The target is an XRE family transcriptional regulator from Enhydrobacter aerosaccus.

Target sequence, possibly one domain of the protein: MDMRKLVGRNVRRIRLKKGLTQEKLVDISGFSQQYISGLEQGNRNPTVVTVYEIANALGVSHLDLLRPPKRR

Starting antibody Fv, numbered sequentially along each chain: VH: QVQLVQSGAEVKKPGSSVKVSCKASGGTLSDYHVSWVRQAPGQGLEWMGGILPVVGRANYAQKFQGRVTITADESTSTAYMELSSLRSEDTAVYYCARALGIGSLLMMTLGVWGQGTLVTVSS VL: AIRMTQSPSSVSASVGDRVTITCRASQGIDSLVAWYQQKPGRAPKLLISTDGKLQSGVPSRFSGGGSGRGFTLTISSLQLEDFATYYCQQLRRRIWTFGQGTKVEIK

A model of the two together, with the target as the first chain:
Amino acid sequence: MDMRKLVGRNVRRIRLKKGLTQEKLVDISGFSQQYISGLEQGNRNPTVVTVYEIANALGVSHLDLLRPPKRR
Amino acid sequence: QVQLVQSGAEVKKPGSSVKVSCKASGGTLSDYHVSWVRQAPGQGLEWMGGILPVVGRANYAQKFQGRVTITADESTSTAYMELSSLRSEDTAVYYCARALGIGSLLMMTLGVWGQGTLVTVSS
Amino acid sequence: AIRMTQSPSSVSASVGDRVTITCRASQGIDSLVAWYQQKPGRAPKLLISTDGKLQSGVPSRFSGGGSGRGFTLTISSLQLEDFATYYCQQLRRRIWTFGQGTKVEIK
């Protein structure tokens, strides 16, 4: 299991469920467009603090960003 | 209902520093964005910076970068703003304000305000 | 940094008048604007959050409009308690910038 891809998929899934574009998440979180795009693609290895900050911007628990897929 | 209670008014000499406190009662600051906003006499509101207390990450307006330090103490639900190298132009009422809530729409606006702290800088 | 320019700087009006305050951003901010009311000697009060939503306890005579770079706060029928200074604030990327304020005075 690649944790970077897992976090990226969760960020994207939750962002879309909340009706947010990547540009809007950039605006809310203060991270760059390049960082958010790379994070969602699984090309970034975020710190624990960064995972918390993204979850906070999305209005969810940081645990939701670390949740494994239900069935693989 | 959360209230923000700020420390009392201060009179300072030019060149000194001031540290203003902002304590939450009836709630927490921990995972809410907290901002500091000042207002010189007869002037408008000026955002100075803010902090997310649970992670301790602060950000500052460019004008104040290098002179302002914003911190928080989770154990006391208190945020602090310290402004150094004071000048007469720093005479203002200093407000702390907490975000309306957590998440996209709620974290973007300042819903709860402290009563303000007058800082007077004079010789 | 995004600058917010309010107009007018002040307006003299009578009870019952329709008052419109305009705020213009130096670049596009989508709908990321909030509006605050401040009475003398008091802390500011949030009136309208992003997307134009009125805060609890704010009378329906207040409304927000606009998107992109141009935004308005409208008071449809001015009341005595509405004489105050009003501020817009842009909220993009956790760098908050206030407009310079618009004072609404009794004529």

Every structure and binding effect described here is computed, not measured.

Problem: What do VH L52D in CDR-H2 and VH M107A in CDR-H3 do to the starting design?

Solution: The modelled interaction gets weaker, so the starting design remains the current lead. VH L52 grazes target Y52, E53 and N56, while VH M107 rests against target A57. The edited antibody cannot be placed reliably, but an aspartate near target E53 may be repelled, and alanine offers less packing surface than methionine.

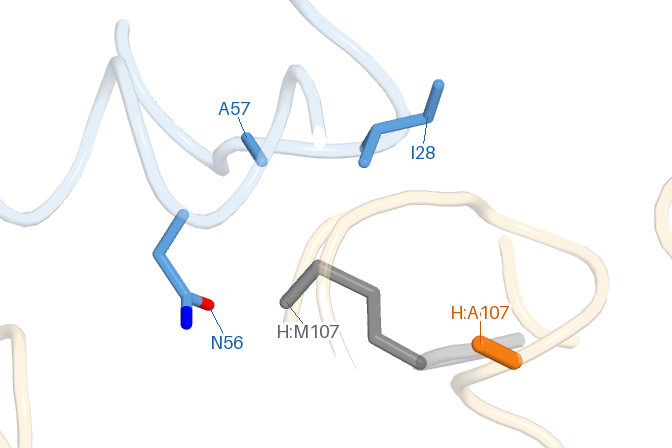
VH M107A is overlaid on the earlier pose, with the old side chain gray, the new one orange, and target I28, N56 and A57 blue. Throughout, dashed lines are the polar contacts of just the one model drawn; the discussion ignores those that don't recur across predictions.

Problem: How does CDR-H2 respond to VH V55I with VH R57K?

Solution: The pair is predicted to diminish binding and is dropped. In the current lead, VH V55 nestles against target V49, Y52 and E53, and VH R57 forms a salt bridge with that glutamate. No dependable pose emerges for the variant. Both edits preserve chemical class, which suggests that shape matters in at least one position.

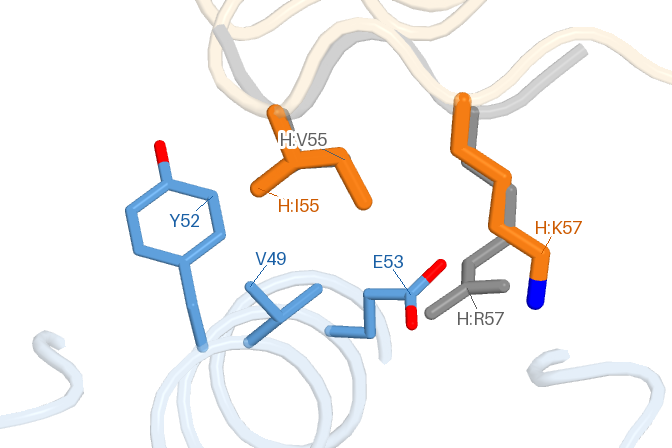
VH V55I and VH R57K are overlaid on the earlier pose beside target V49, Y52 and E53.

Problem: What follows from VL D30S alone, in CDR-L1?

Solution: The modelled interaction gets much stronger, and this design becomes the current lead. The aspartate forms a salt bridge with target K24. Serine instead makes a backbone hydrogen bond to K24, and both touches and hydrogen-bonds to target D27. A neutral hydroxyl probably suits this acidic neighbour better than another negative charge.

Elsewhere, VH L105 meets target I28, VL R93 meets target G30, and VH S104 moves its backbone bond from target A57 to N56. VL R92 loses its salt bridge to target E23.

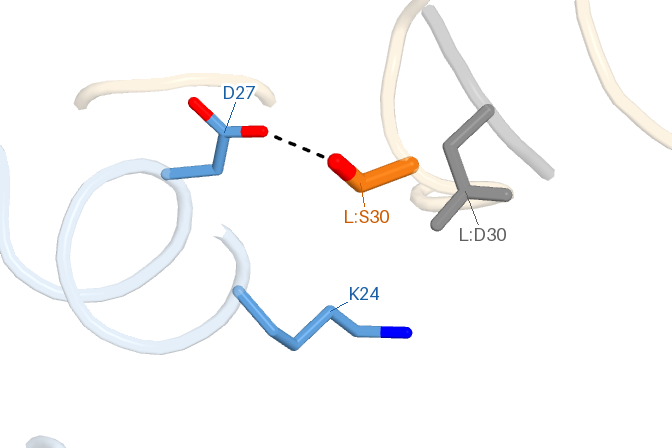
VL D30S is shown with target K24 and D27.

Problem: What happens with VH S104L in CDR-H3 and VL R94Y in CDR-L3?

Solution: Predicted binding diminishes sharply, and neither edit is kept. Beforehand, VH S104 bonds to the backbone of target N56, and VL R94 lies against target S29. The variant has no trustworthy pose, so crowding by leucine and loss of the arginine's charge are only possible explanations.

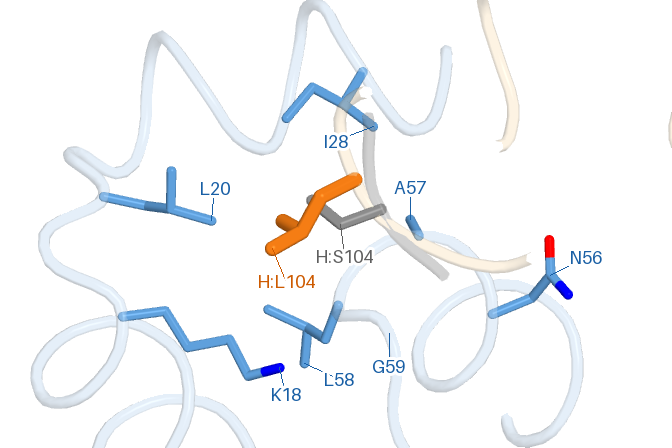
VH S104L appears among target K18, L20, I28, N56, A57, L58 and G59.

Problem: How does a design with VH G103N in CDR-H3 and VL L91E in CDR-L3 fare?

Solution: Its modelled interaction is far weaker, and the current lead stands. VH G103 just brushes target N56 and G59, as VL L91 does target D27. The new arrangement is uncertain. Glutamate may be repelled by target D27, while asparagine may not fit where glycine does.

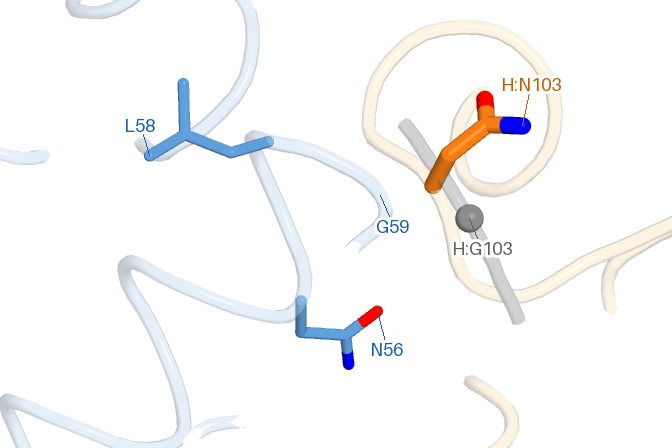
VH G103N is overlaid on the earlier pose near target N56, L58 and G59.

Problem: What comes of replacing two arginines, through VH R57G and VL R92T?

Solution: These edits are predicted to diminish binding and are set aside. VH R57 packs and pairs its charge with target E53, and VL R92 does likewise with target D27. Glycine keeps no lasting contact, while threonine keeps only the packing. VL R93 also leaves target V26. Losing two salt bridges at once is a plausible cause.

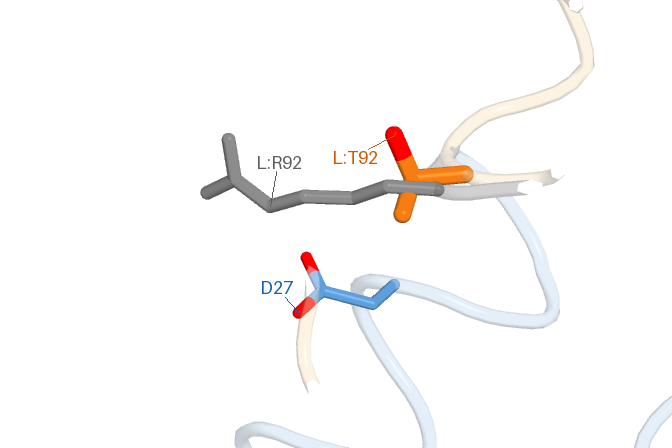
VL R92T is drawn beside target D27.

Problem: Does VL S30N change anything?

Solution: Predicted binding is about the same, so serine stays. Asparagine preserves both the backbone hydrogen bond to target K24 and the hydrogen bond to target D27, while the packing shifts from D27 to K24. Either neutral polar side chain seems able to serve here.

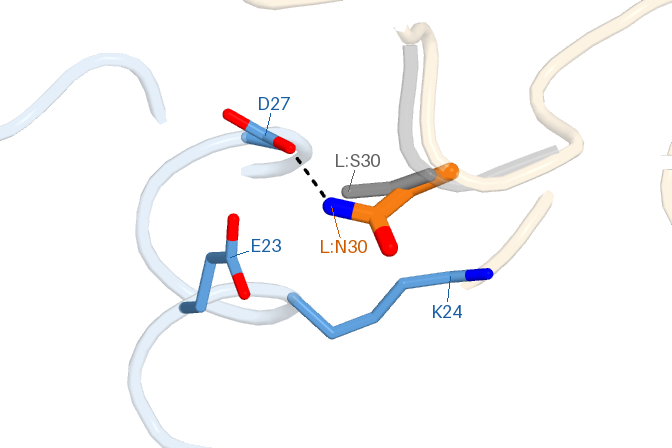
VL S30N is shown near target E23, K24 and D27.

Problem: What is the effect of VH V54M in CDR-H2 together with VL R94K?

Solution: The combination is predicted to boost binding, and both edits enter the current lead. Each position keeps its partner, target Y52 for VH M54 and target S29 for VL K94. Around them, VH L52 now packs against target Y52, and VH D31 gains hydrogen bonds to target Y52 and N56. VH S104 loses its bond to target N56, and VH L105 leaves target I28. Fuller enclosure of the tyrosine may explain the gain, though neither edit can be credited alone.

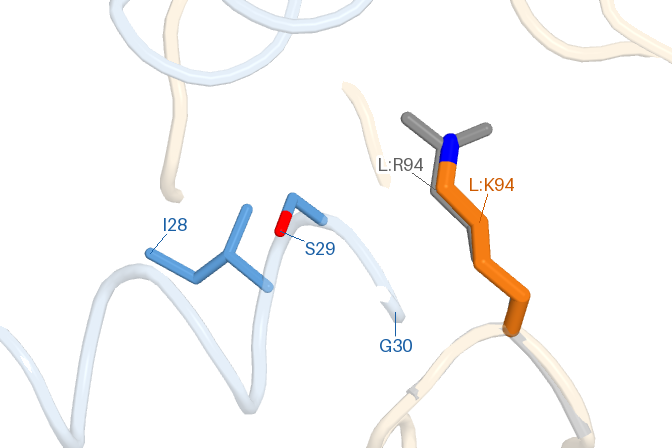
VL R94K appears with target I28, S29 and G30.

Problem: Where do VH V55M and VL S30T take the design?

Solution: The modelled interaction gets weaker, and both are discarded. Methionine touches the same target V49, Y52 and E53 as valine. Threonine retains the backbone bond to target K24 but loses serine's hydrogen bond and packing with target D27, perhaps because its branch restricts the hydroxyl. VL L32 also parts from target K24 and D27, and VH M107 from target A57. New backbone bonds from VL R93 and VL K94 to target D27 apparently do not compensate.

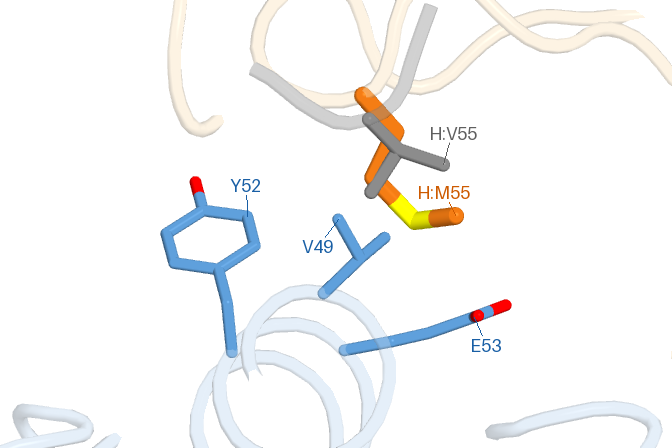
VH V55M is drawn against target V49, Y52 and E53.

Problem: What results from combining VH M54V, VH G103P and VL R93M?

Solution: A large drop in predicted binding leaves the current lead unchanged. VL M93 keeps the backbone bond to target D27 and packs against target V26, D27 and G30, but cannot form arginine's salt bridge. VH P103 skims only target G59, whereas glycine also skims N56 and A57. VH V54 still meets target Y52, yet VH L52 loses its packing on target Y52 and N56, and VH D31 its bond to N56. Any of the three edits could contribute.

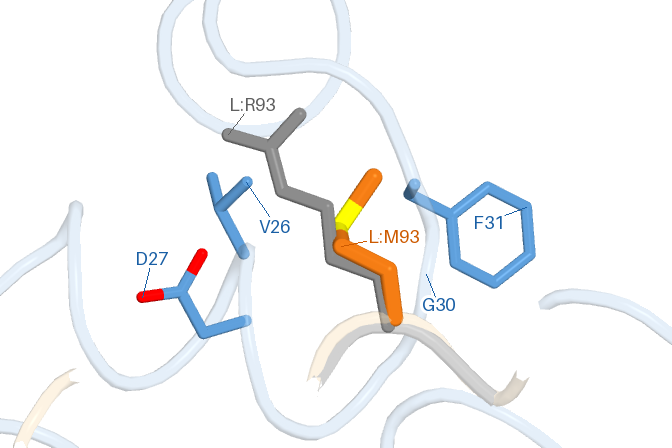
VL R93M is shown with target V26, D27, G30 and F31.

Problem: How do VH G103A and the CDR-L1 edit VL L32S play out?

Solution: They make the modelled interaction much weaker and are not retained. VL L32 covers target K24, D27 and I28, whereas serine makes no steady contact. VL S30 loses both its hydrogen bonds, so the leucine may help seat that loop. VH A103 retains only a glancing touch on target G59, and VH M107 leaves target A57.

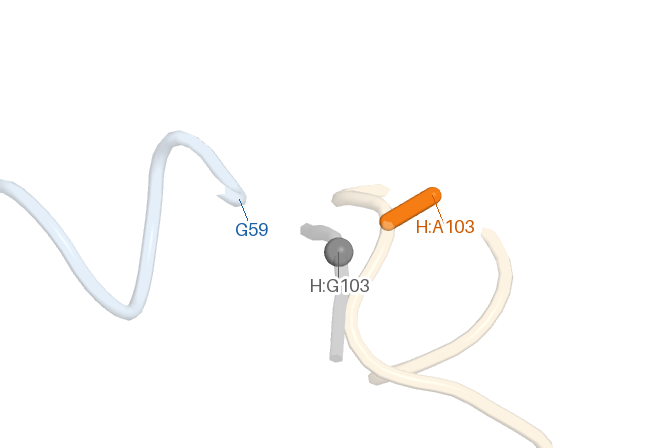
VH G103A appears next to target G59.

Problem: What do VL I29K in CDR-L1 and VL L91F in CDR-L3 bring?

Solution: The modelled interaction gets stronger, making this the current lead. Where VL L91 hardly reaches target D27, phenylalanine packs against target I28, a suitable hydrophobic partner for its ring. VL position 29 has no steady contact before or after. Meanwhile, VL S30 and VL L32 stop packing against target D27, and VL L32 also leaves target I28. The ring offers the visible explanation, but the lysine could contribute indirectly.

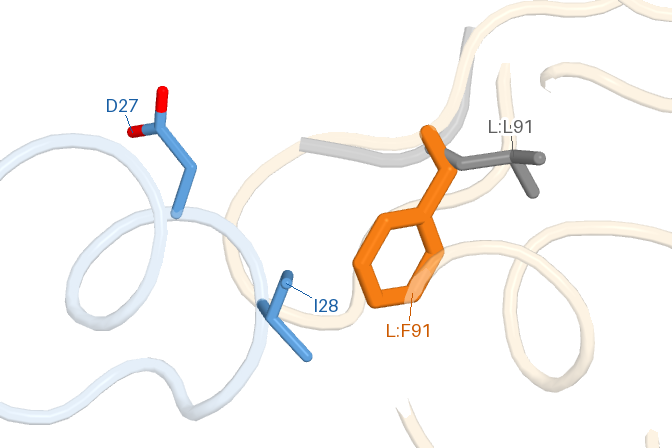
VL L91F is drawn with target D27 and I28.

Problem: What happens when VH S104A, VH M108E and VL R93K arrive together?

Solution: They are predicted to boost binding, and all three join the current lead. VH A104 keeps serine's backbone bond to target A57 and adds packing against target I28. VH E108 trades methionine's contact with that isoleucine for a salt bridge to target K24. VL K93 holds target D27 through packing and backbone bonds, without arginine's salt bridge or its contact with target G30.

VL R92 also loses its bridge to target D27, but VL K29 gains one, despite lying near the like charge of target K24. The rearranged charge pairs and added packing may share the benefit.

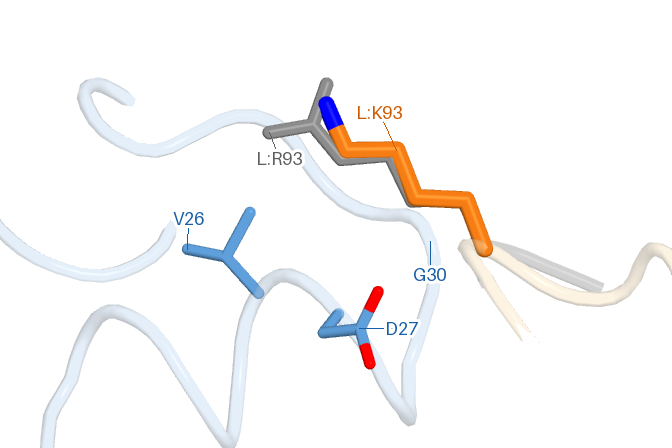
VL R93K is shown beside target V26, D27 and G30.

Problem: How does the design respond to VH D31Y in CDR-H1, with VH I102S and VH A104V in CDR-H3?

Solution: The modelled interaction gets far weaker, so none is carried forward. Tyrosine keeps the backbone bond to target N56 but lacks aspartate's hydrogen bond to target Y52. Serine retains isoleucine's contact with target N56 but not G59. Valine touches target L20, K24 and I28, yet loses alanine's backbone bond to target A57. The extra packing, including VH L52 against target N56, seems not to repay these losses.

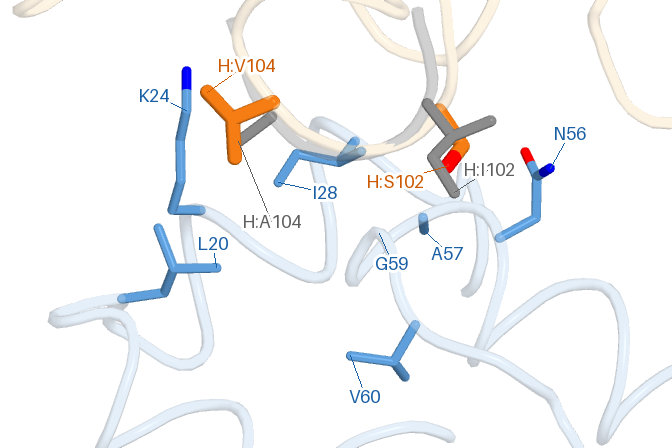
VH A104V and VH I102S appear with target L20, K24, I28, N56, A57, G59 and V60.

Problem: What about two leucines, VH V55L and VH G103L?

Solution: This design is predicted to diminish binding greatly and is left behind. In the current lead, VH V55 sits against target V49, Y52 and E53, and VH G103 shares a backbone hydrogen bond with target N56. With no reliable pose for the variant, it is only an inference that the larger side chains disturb these close fits.

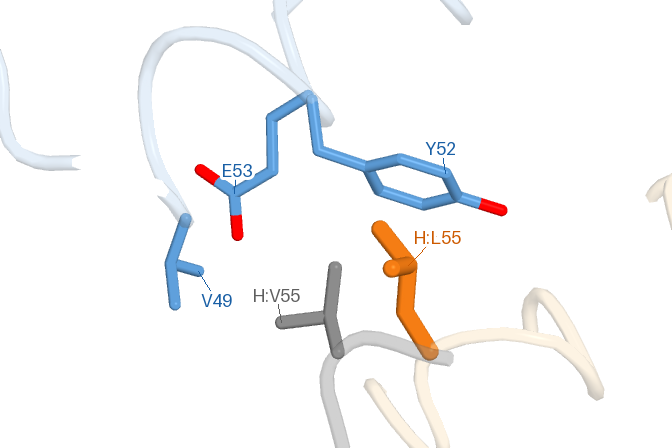
VH V55L is overlaid on the earlier pose by target V49, Y52 and E53.

Problem: What does VH A104P do by itself?

Solution: The modelled interaction holds roughly level, and alanine stays. Proline, which has no backbone NH, gives up the bond to target A57 and the contact with target I28. It packs against target L20 and L58 instead, while VH E108 picks up target I28. The new hydrophobic contacts plausibly offset the missing bond.

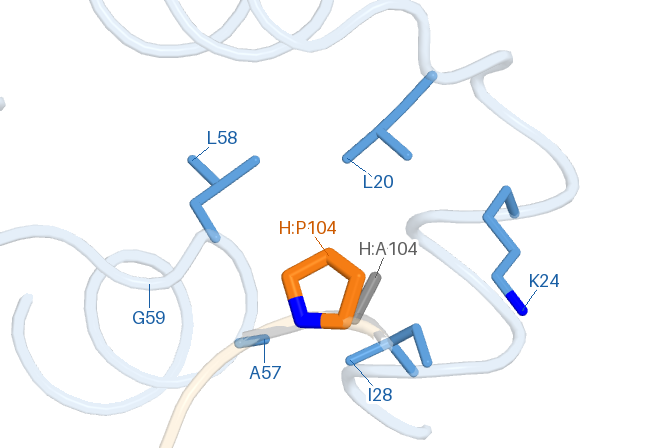
VH A104P is drawn among target L20, K24, I28, A57, L58 and G59.

Problem: What is the outcome of VH D31N, VH M54I and VL K94R?

Solution: Predicted binding diminishes, and the current lead is retained. VH N31 keeps the backbone bond to target N56 but loses the hydrogen bond to target Y52, against which VH I54 still packs. VL R94 preserves lysine's packing on target S29 and salt bridge to target E53, but not its hydrogen bond to the S29 backbone. VL K93 also stops packing against target D27. The lost hydrogen bonds may account for the decline.

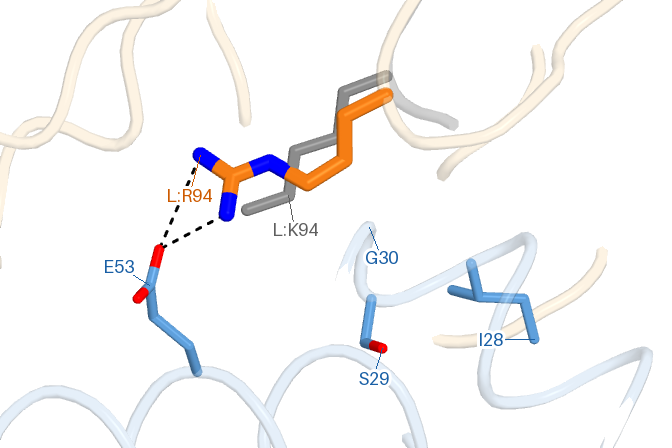
VL K94R is shown with target I28, S29, G30 and E53.

The best design overall carries VH V54M, S104A and M108E, with VL I29K, D30S, L91F, R93K and R94K. Its modelled interaction is far stronger than that of the starting design, and its interface is predicted with confidence.

Final sequence: VH: QVQLVQSGAEVKKPGSSVKVSCKASGGTLSDYHVSWVRQAPGQGLEWMGGILPMVGRANYAQKFQGRVTITADESTSTAYMELSSLRSEDTAVYYCARALGIGALLMETLGVWGQGTLVTVSS VL: AIRMTQSPSSVSASVGDRVTITCRASQGKSSLVAWYQQKPGRAPKLLISTDGKLQSGVPSRFSGGGSGRGFTLTISSLQLEDFATYYCQQFRKKIWTFGQGTKVEIK

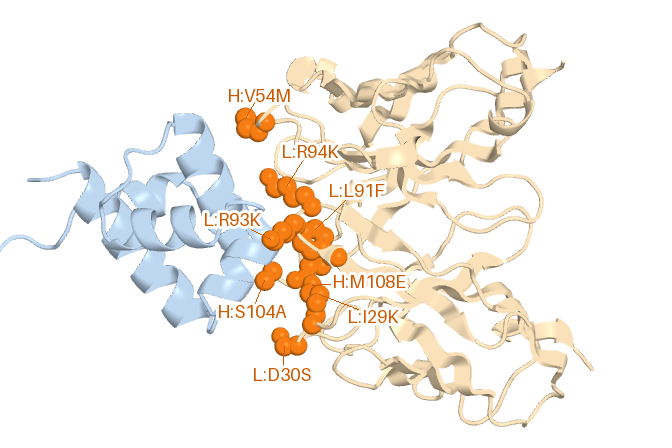
The whole final complex shows the target in pale blue and the binder in pale orange, with side chains that differ from the start as orange spheres.

Around target K24 and D27, the predictions favor a neutral hydrogen-bonding residue at VL 30, serine or asparagine rather than aspartate. This is the clearest lesson, because single edits isolate it. Grouped edits support glutamate at VH 108 facing target K24, and lysines at VL 29 and VL 93 facing target D27. Target I28 suits hydrophobic cover from VL F91, VH M107 and VH A104, with proline an even alternative at VH 104.

Along the helix bearing target Y52, E53 and N56, the predictions favor nonpolar packing from VH L52, M54, V55 and I102, and hydrogen bonds from VH D31 and the backbone of VH G103. Positive side chains at VH 57 and VL 94 pair with target E53.

The predictions argue against replacing VH G103, enlarging VH V55, giving up the aspartate at VH 31, shrinking VL L32 to serine, or putting acids at VH 52 or VL 91. Each of these appears only alongside other edits, so its individual cost remains uncertain.